# Fitting a nanobody to a Mut7-C RNAse domain

How does a binder cover a surface where acidic, basic and hydrophobic side chains lie close together? Burying the hydrophobic ones is favorable, but burying a charge without a partner is costly. This largely helical site on a Mut7-C RNAse domain-containing protein from Methanomassiliicoccales poses that problem.

Target sequence: MRSAPRFLADEMLGSLARWLRMMGYDTAYARDVTDAEVLRRARAEGRTVLTRDHQLAKRAGEQGLLVESDDLEDQLIQVSTTLGLSFEESYTRCTICNGELRNATLEEGARAPPRVRESQERLYVCQECGQLYWRGSHWSRIVERLERMLELRCGSSPR

Starting nanobody: EVQLVESGGGLVQPGGSLRLSCAASGSTSGIRLMAWYRQAPGKGRELVAGIFSSGTTFYADSVKGRFTISRDNAKNTLYLQMNSLRPEDTAVYYCAFIGLLPSSGKLQAYWGQGTLVTVSS

Structure prediction before any mutation:
């Protein structure tokens, strides 16, 4: 089984970090820390540093990826095409804290709005922070957008 | 719809240079990224370089400082200048244009047929 890349996004890339988490990639988000601490953590945890800061990217060396655009979709396209990333909905991570999701229990699902609790929608919970997720229209629009941005078929041959 | 034709591949000695061209025909409205990929024998296809419609460029680590991607909007042509070539650069090089299809709103990649680059003494 191929190991998936793991990321550390600096504070300028919070939106990118959230979307990479939705795509199922372990993405830490560094805020209010020094560049030295970012580098130390990335090295200790084996993370690719994502940054728009040229000096930080240079200092990170092979573990750095300089994100060239300030447009979120272009950022996702660059990171995905450079590293061959894909989207698998079943591996989505918590967008808030990067934790893994699991099926919610009935007790945990009691926090959802009444119409969601009465639906047949599956409820998911972040194992780390307890944030509740379900597949409503908001979720469907996010998935559709990701699929549109990442529907590059780079199979074994060009066509 | 976009049709892409690559050219400029060939046999070159290590340390040499080649310039690849990709001529696009058809409508290129909605194109967000123009890119070069390569595929060496027995390996998967990998990104070499990309240029966004904004003009922003990015490169694979293995080619940074040696390869330059550029485009000529008037000629609707994408280029890859490859300098200081190494045997590990040997691959079939593919041009790709990535954009939104107006009819579906989906990102679609358009690929050329490829041009072979061989770096060998």
């Amino acid at each position: 089984m191929r190991s998936a890349p793991r990321f550390l996004a600096d504070e300028m890339l919070g939106s990118l970090a959230r979307w990479l988490r939705m795509m199922g990639y372990d993405t830490a988000y560094a805020r209010d820390v020094t560049d030295a601490e970012v580098l130390r953590r990335a090295r200790a945890e084996g993370r690719t540093v994502l940054t728009r800061d040229h000096q930080l990217a240079k200092r990170a060396g092979e573990q750095g990826l300089l994100v060239e655009s300030d447009d979120l979709e272009d950022q996702l396209i660059q990171v995905s095409t450079t590293l061959g990333l894909s989207f698998e909905e079943s591996y989505t991570r918590c967008t808030i804290c990067n934790g893994e999701l699991r099926n919610a229990t009935l007790e945990e699902g009691a926090r959802a709005p009444p119409r969601v609790r009465e639906s047949q929608e599956r409820l998911y919970v972040c194992q780390e922070c307890g944030q509740l997720y379900w597949r409503g229209s908001h979720w469907s629009r996010i998935v559709e957008r990701l699929e549109r941005m990442l529907e590059l078929r780079c199979g074994s041959s060009p066509r | 719809e976009v049709q892409l034709v690559e050219s400029g591949g060939g046999l070159v000695q290590p340390g040499g240079s080649l310039r690849l061209s990709c001529a696009a025909s058809g409508s290129t409205s909605g194109i967000r990224l123009m890119a070069w990929y390569r595929q060496a024998p027995g390996k998967g296809r990998e990104l070499v370089a990309g240029i966004f419609s904004s003009g922003t460029t990015f490169y694979a680590d293995s080619v940074k400082g040696r390869f330059t991607i550029s485009r000529d909007n008037a000629k609707n042509t994408l280029y890859l200048q490859m300098n200081s070539l190494r045997p590990e650069d040997t691959a079939v090089y593919y041009c790709a244009f990535i954009g939104l299809l107006p009819s579906s709103g989906k990102l679609q990649a358009y690929w050329g047929q490829g041009t072979l680059v061989t770096v060998s003494s």

All structures and binding effects here are computed, and none is measured. Numbering is sequential along each chain, not by an antibody scheme. Residues belong to the nanobody unless assigned to the target, and each step mutates the running best.

## CDR1, CDR2 and the acidic patch

Step 1. In CDR2, F52 lies against target D74, I77 and Q78. What does adding a hydroxyl with F52Y do?

Prediction: The effect is strongly negative, leaving no reliable binding pose. The hydroxyl may be crowded, or buried without a hydrogen-bond partner. The starting design remains the running best.

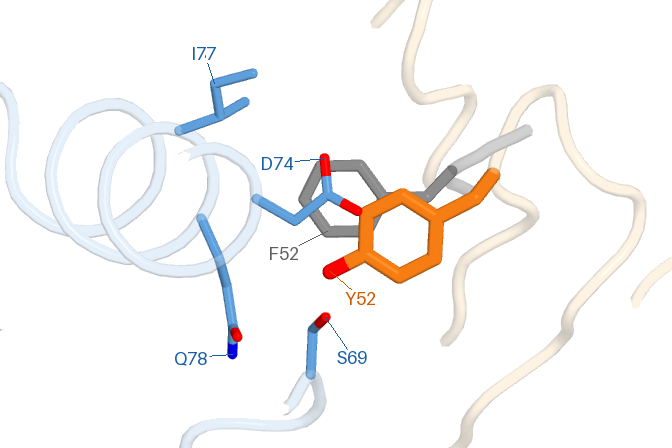
F52Y near target D74, I77 and Q78, with the old side chain gray, the new one orange and target residues blue. The close-ups each come from a single predicted structure, whose polar contacts are dashed; only those that persist from model to model count as bonds in the text.

Step 2. R32 in CDR1 forms salt bridges with target D71, E73 and D74, and L107 in CDR3 rests on target R148 and M149. T57 grazes target E68, as A109 does target L152. How do R32D, T57V, L107M and A109G fare?

Prediction: Together they have a large negative effect and are dropped. No convincing complex forms. An aspartate facing three carboxylates is the likeliest cause, though it is not tested alone.

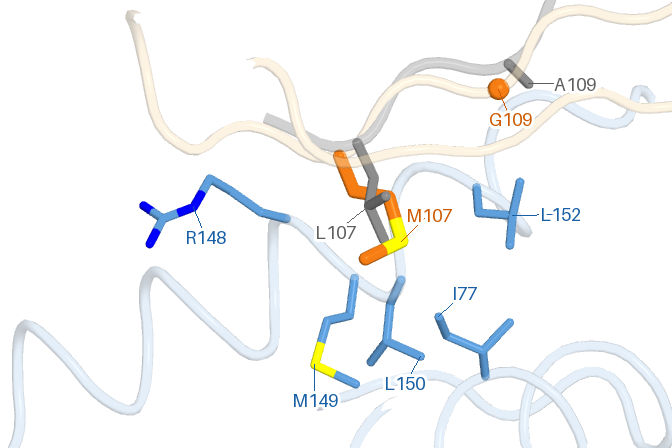
L107M and A109G beside target R148, M149 and L152.

Step 3. R32 still faces the acidic patch. In CDR3, I98 touches target L152, while S103 and Q108 have no lasting partners. What follows from R32K, I98L, S103R and Q108E?

Prediction: The effect is positive, and all four enter the running best. K32 pairs with target E73 and D74 and leans on target I77, but lacks the bridge to target D71. L98 keeps the contact with target L152, and R103 and E108 stay free. Lysine may combine charge and packing well here, but the credit cannot be divided.

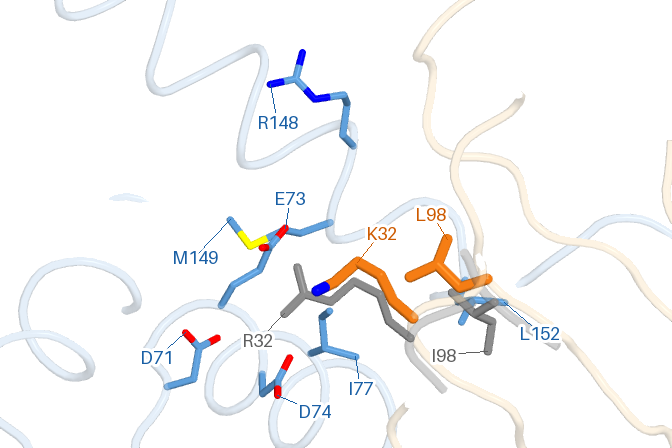
R32K and I98L with target E73, D74, I77 and L152.

Step 4. F52 covers target D74, I77 and Q78, T56 meets target E68, and L98 meets target L152. G105 in CDR3 has no stable contact. What happens with F52H, T56E, L98W and G105E?

Prediction: A sharply negative effect rules out the set, and the model cannot place it reliably. Histidine is more polar than phenylalanine, E56 may repel target E68, and tryptophan may be too bulky.

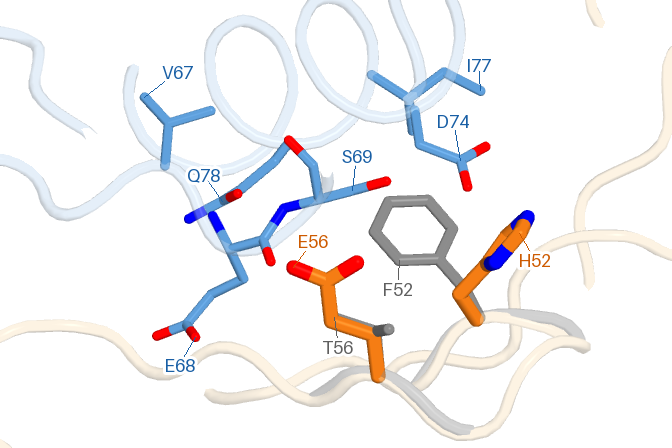
F52H and T56E laid onto the earlier pose, near target E68, D74 and I77.

Step 5. K32 bridges target E73 and D74, F52 and L98 cover target I77 and L152 respectively, and T57 brushes target E68. What is the effect of K32M, F52N, T57Y and L98D?

Prediction: It is strongly negative, with no dependable pose, so none is kept. The set removes a paired charge and makes two hydrophobic contacts polar, and any of these losses might suffice.

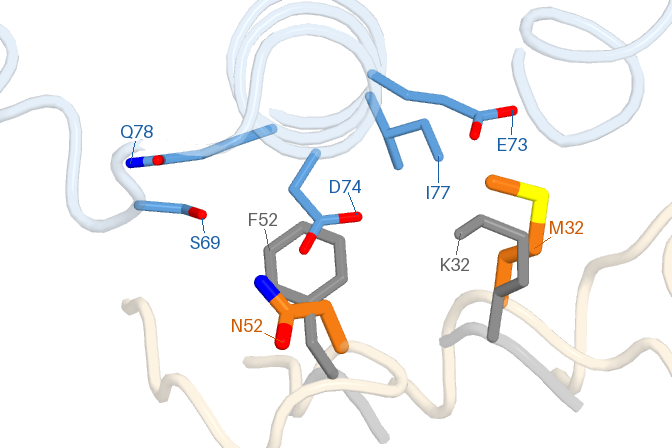
K32M and F52N overlaid on the earlier pose, beside target E73, D74 and I77.

Step 6. Next to K32 and its salt bridges, L33 sits against target L152, which A96 only skims. G105 remains unpartnered. How does the design respond to K32Y, L33S, A96V and G105N?

Prediction: The effect is heavily negative, and the running best stands. No clear binding geometry emerges. Plausibly, tyrosine cannot replace the lysine's charge and serine gives up the leucine's packing.

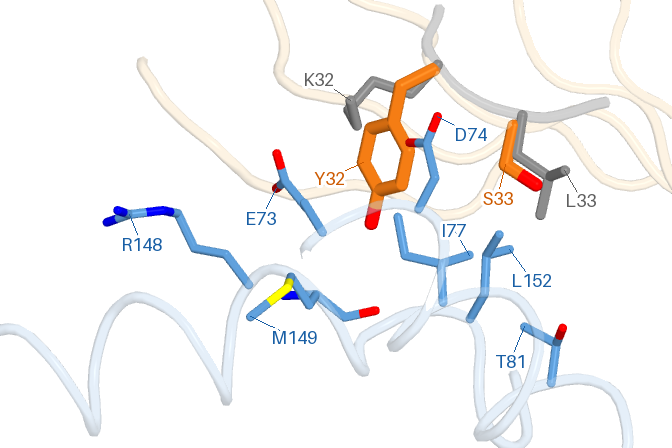
K32Y and L33S on the earlier pose, with target E73, D74 and L152.

Step 7. F58 in CDR2 lies on target Q78, and T57 grazes target E68. K32 holds its acidic partners, and G105 is free. What do K32L, T57S, F58K and G105R bring?

Prediction: They bring a large negative effect and are discarded. Without a trustworthy pose the cause is uncertain, but the lost charge at 32 and the lost ring at 58 are both candidates.

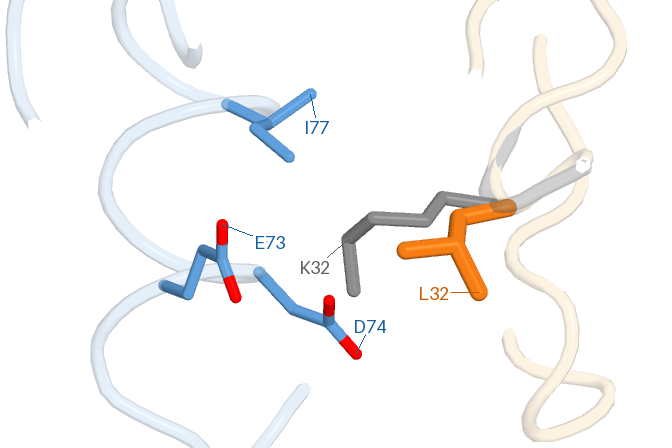
K32L placed on the earlier pose, near target E73, D74 and I77.

Step 8. T28 in CDR1, and G99 and S104 in CDR3, make no persistent contacts, whereas K32 pairs with target E73 and D74. What about T28L, K32R, G99K and S104T?

Prediction: The effect is roughly neutral, and the running best is unchanged. R32 bridges target D71, E73 and D74, the other new residues find no steady partners, and L107 loses its packing against target R148. This suggests that either lysine or arginine can serve at 32.

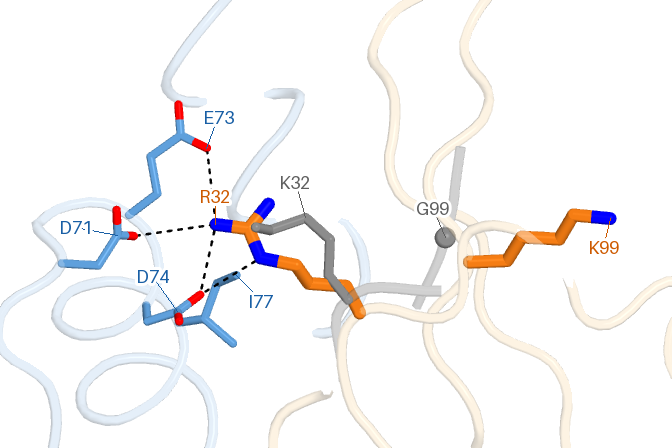
K32R and G99K with target D71, E73 and D74.

## CDR3 and the arginine-bearing helix

Step 9. L100 in CDR3 has no regular contact with the target. What does L100D alone do?

Prediction: This mutation has a positive effect and is carried forward. D100 forms a salt bridge with target R145, and G105 gains a backbone hydrogen bond to the same arginine. An idle hydrophobic side chain becomes a complementary charge, which probably also helps settle the loop against the helix.

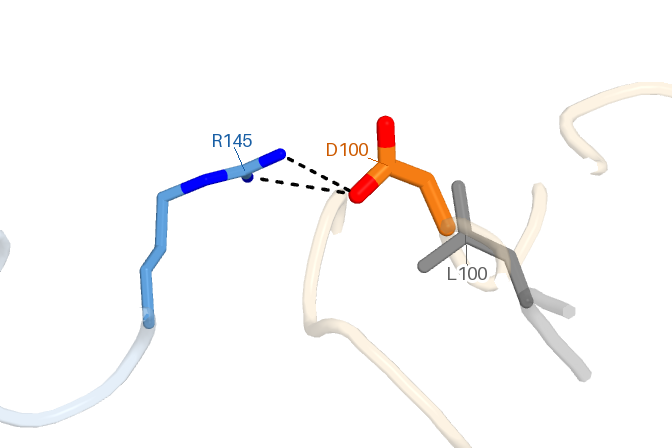
L100D and target R145.

Step 10. K106 in CDR3 just reaches target E144, and L33 now only brushes target I77, T81 and L152. K32 keeps its salt bridges and F52 its packing around target I77. What comes of K32H, L33F, F52E and K106W?

Prediction: The effect is severely negative, no reliable complex appears, and the set is dropped. Histidine is mostly uncharged at neutral pH, and E52 would put an acid beside target D74. Either could mask whatever the new rings at 33 and 106 do.

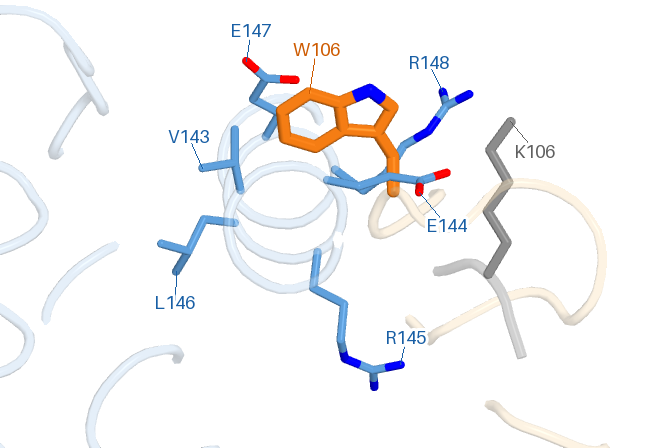
K106W laid onto the earlier pose, near target E144, R145 and R148.

## The surface around target I77 and L152, and its flanks

Step 11. L33 lightly touches target I77, T81 and L152. T56 rests on target E68, A109 now rests on target L152, and S104 has no firm partner. How do L33Y, T56V, S104T and A109V perform?

Prediction: Their joint effect is positive, giving a new running best. Y33 packs against target I77 and L152, V56 against target E68 and S69, and V109 against target E151 and L152. T104 adds a backbone hydrogen bond to target R141. Meanwhile, L47 loses target T82 and F52 loses target Q78. Fuller packing probably outweighs those losses, although no mutation is isolated.

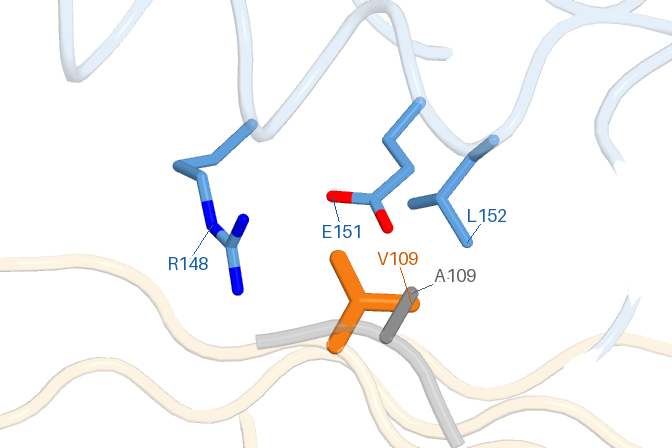
A109V beside target R148, E151 and L152.

Step 12. Y33 and F52 both contact target I77, and T57 skims target E68. L107 lies along target R145, R148 and M149, with a backbone hydrogen bond to target R148. What results from Y33G, F52Y, T57L and L107E?

Prediction: A large negative effect leaves the running best in place, and the variant has no credible pose. F52Y was already damaging alone, and removing the ring at 33 or charging 107 may add to the cost.

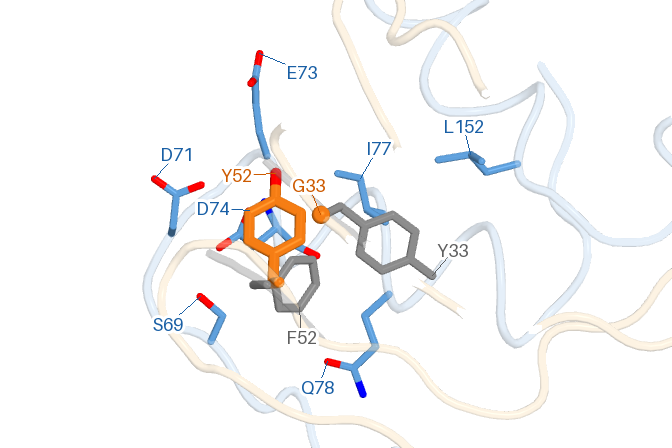
F52Y and Y33G on the earlier pose, with target D74, I77 and L152.

Step 13. K32 now bridges target D71, E73 and D74, and F52 covers target D74 and I77. D100 pairs with target R145 despite lying near the like charge of target E73, and L107 lines the same helix as that arginine. What do K32N, F52V, D100F and L107N do?

Prediction: Their effect is strongly negative, and they are not retained. No dependable pose remains, perhaps because the set removes charge pairs on both sides of the site while reducing hydrophobic packing.

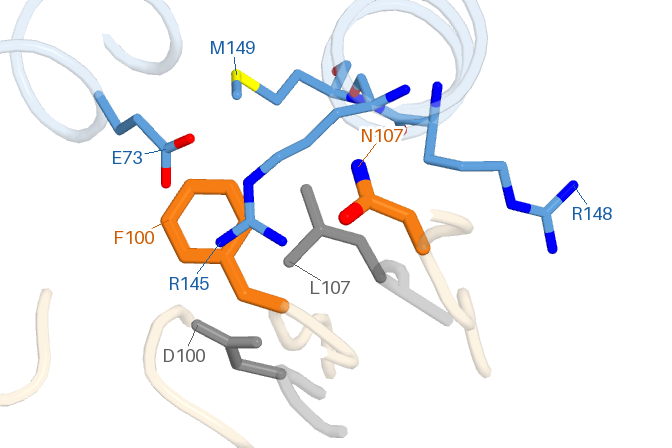
L107N and D100F overlaid on the earlier pose, near target R145, R148 and M149.

Step 14. F58 contacts target Q78, and A96 grazes target L152. G105 has its backbone hydrogen bond to target R145, and E108 now forms a salt bridge with target R148. How do F58Y, A96Y, G105L and E108A fare?

Prediction: The effect is sharply negative, so the set is rejected. There is no reliable structure to explain why, though three enlarged residues could crowd the interface and alanine cannot keep the salt bridge.

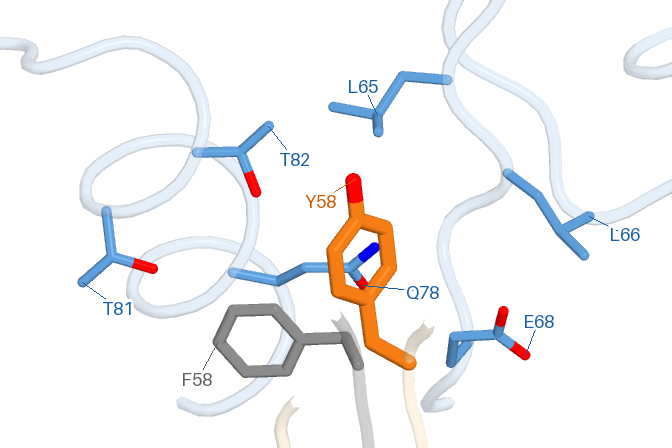
F58Y near target Q78, T81 and T82.

Step 15. F52 rests on target D74 and I77, F58 on target Q78, and L98 on target I77 and L152. G105 hydrogen-bonds to target R145. What happens with F52W, F58S, L98F and G105R?

Prediction: The combined effect is strongly negative, without a convincing pose, and the running best holds. Bulkier side chains at 52 and 98 may not fit, serine offers less packing surface, and R105 could repel target R145.

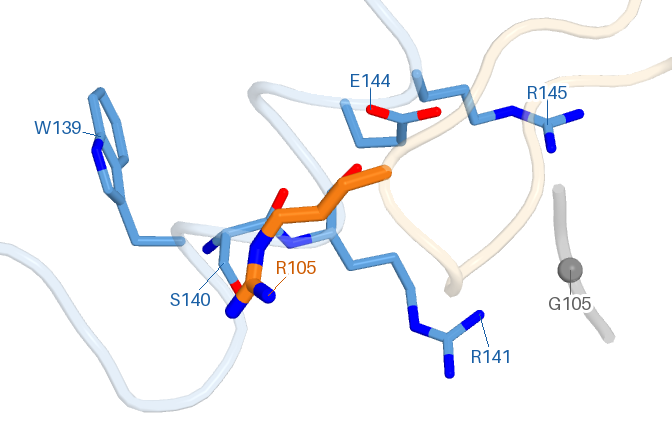
G105R placed on the earlier pose, beside target R141, E144 and R145.

## The whole interface

The overall best comes from step 11 and carries R32K, L33Y, T56V, I98L, L100D, S103R, S104T, Q108E and A109V. Relative to the start, the predicted effect is strongly positive, and the interface is modelled with confidence.

Final nanobody: EVQLVESGGGLVQPGGSLRLSCAASGSTSGIKYMAWYRQAPGKGRELVAGIFSSGVTFYADSVKGRFTISRDNAKNTLYLQMNSLRPEDTAVYYCAFLGDLPRTGKLEVYWGQGTLVTVSS

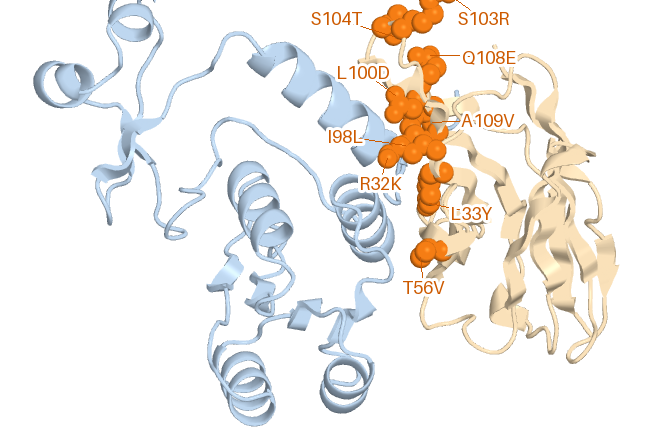
The final complex, with the target pale blue, the nanobody pale orange and side chains that differ from the start as orange spheres.

The predictions favor charges matched to each side of the site. Position 32 suits lysine or arginine, facing target D71, E73 and D74. In CDR3, D100 pairs with target R145, the only gain traced to a single mutation, and E108 pairs with target R148. T104 and G105 add backbone hydrogen bonds along that helix.

For packing, they favor Y33, F52 and L98 over the patch formed by target I77 and L152, F58 on target Q78, and aliphatic side chains at 56, 107 and 109. The framework also contributes, although no step tests it: Y37 and W111 meet target L152, L47 meets target T81, and R45 and Y94 meet target P158.

The clearest thing to avoid is tyrosine at 52. Every set that otherwise replaces F52, removes the positive charge at 32, or replaces F58, L98, G105 or L107 is also predicted to bind far worse, but those warnings rest on combined mutations and are less certain for any one position.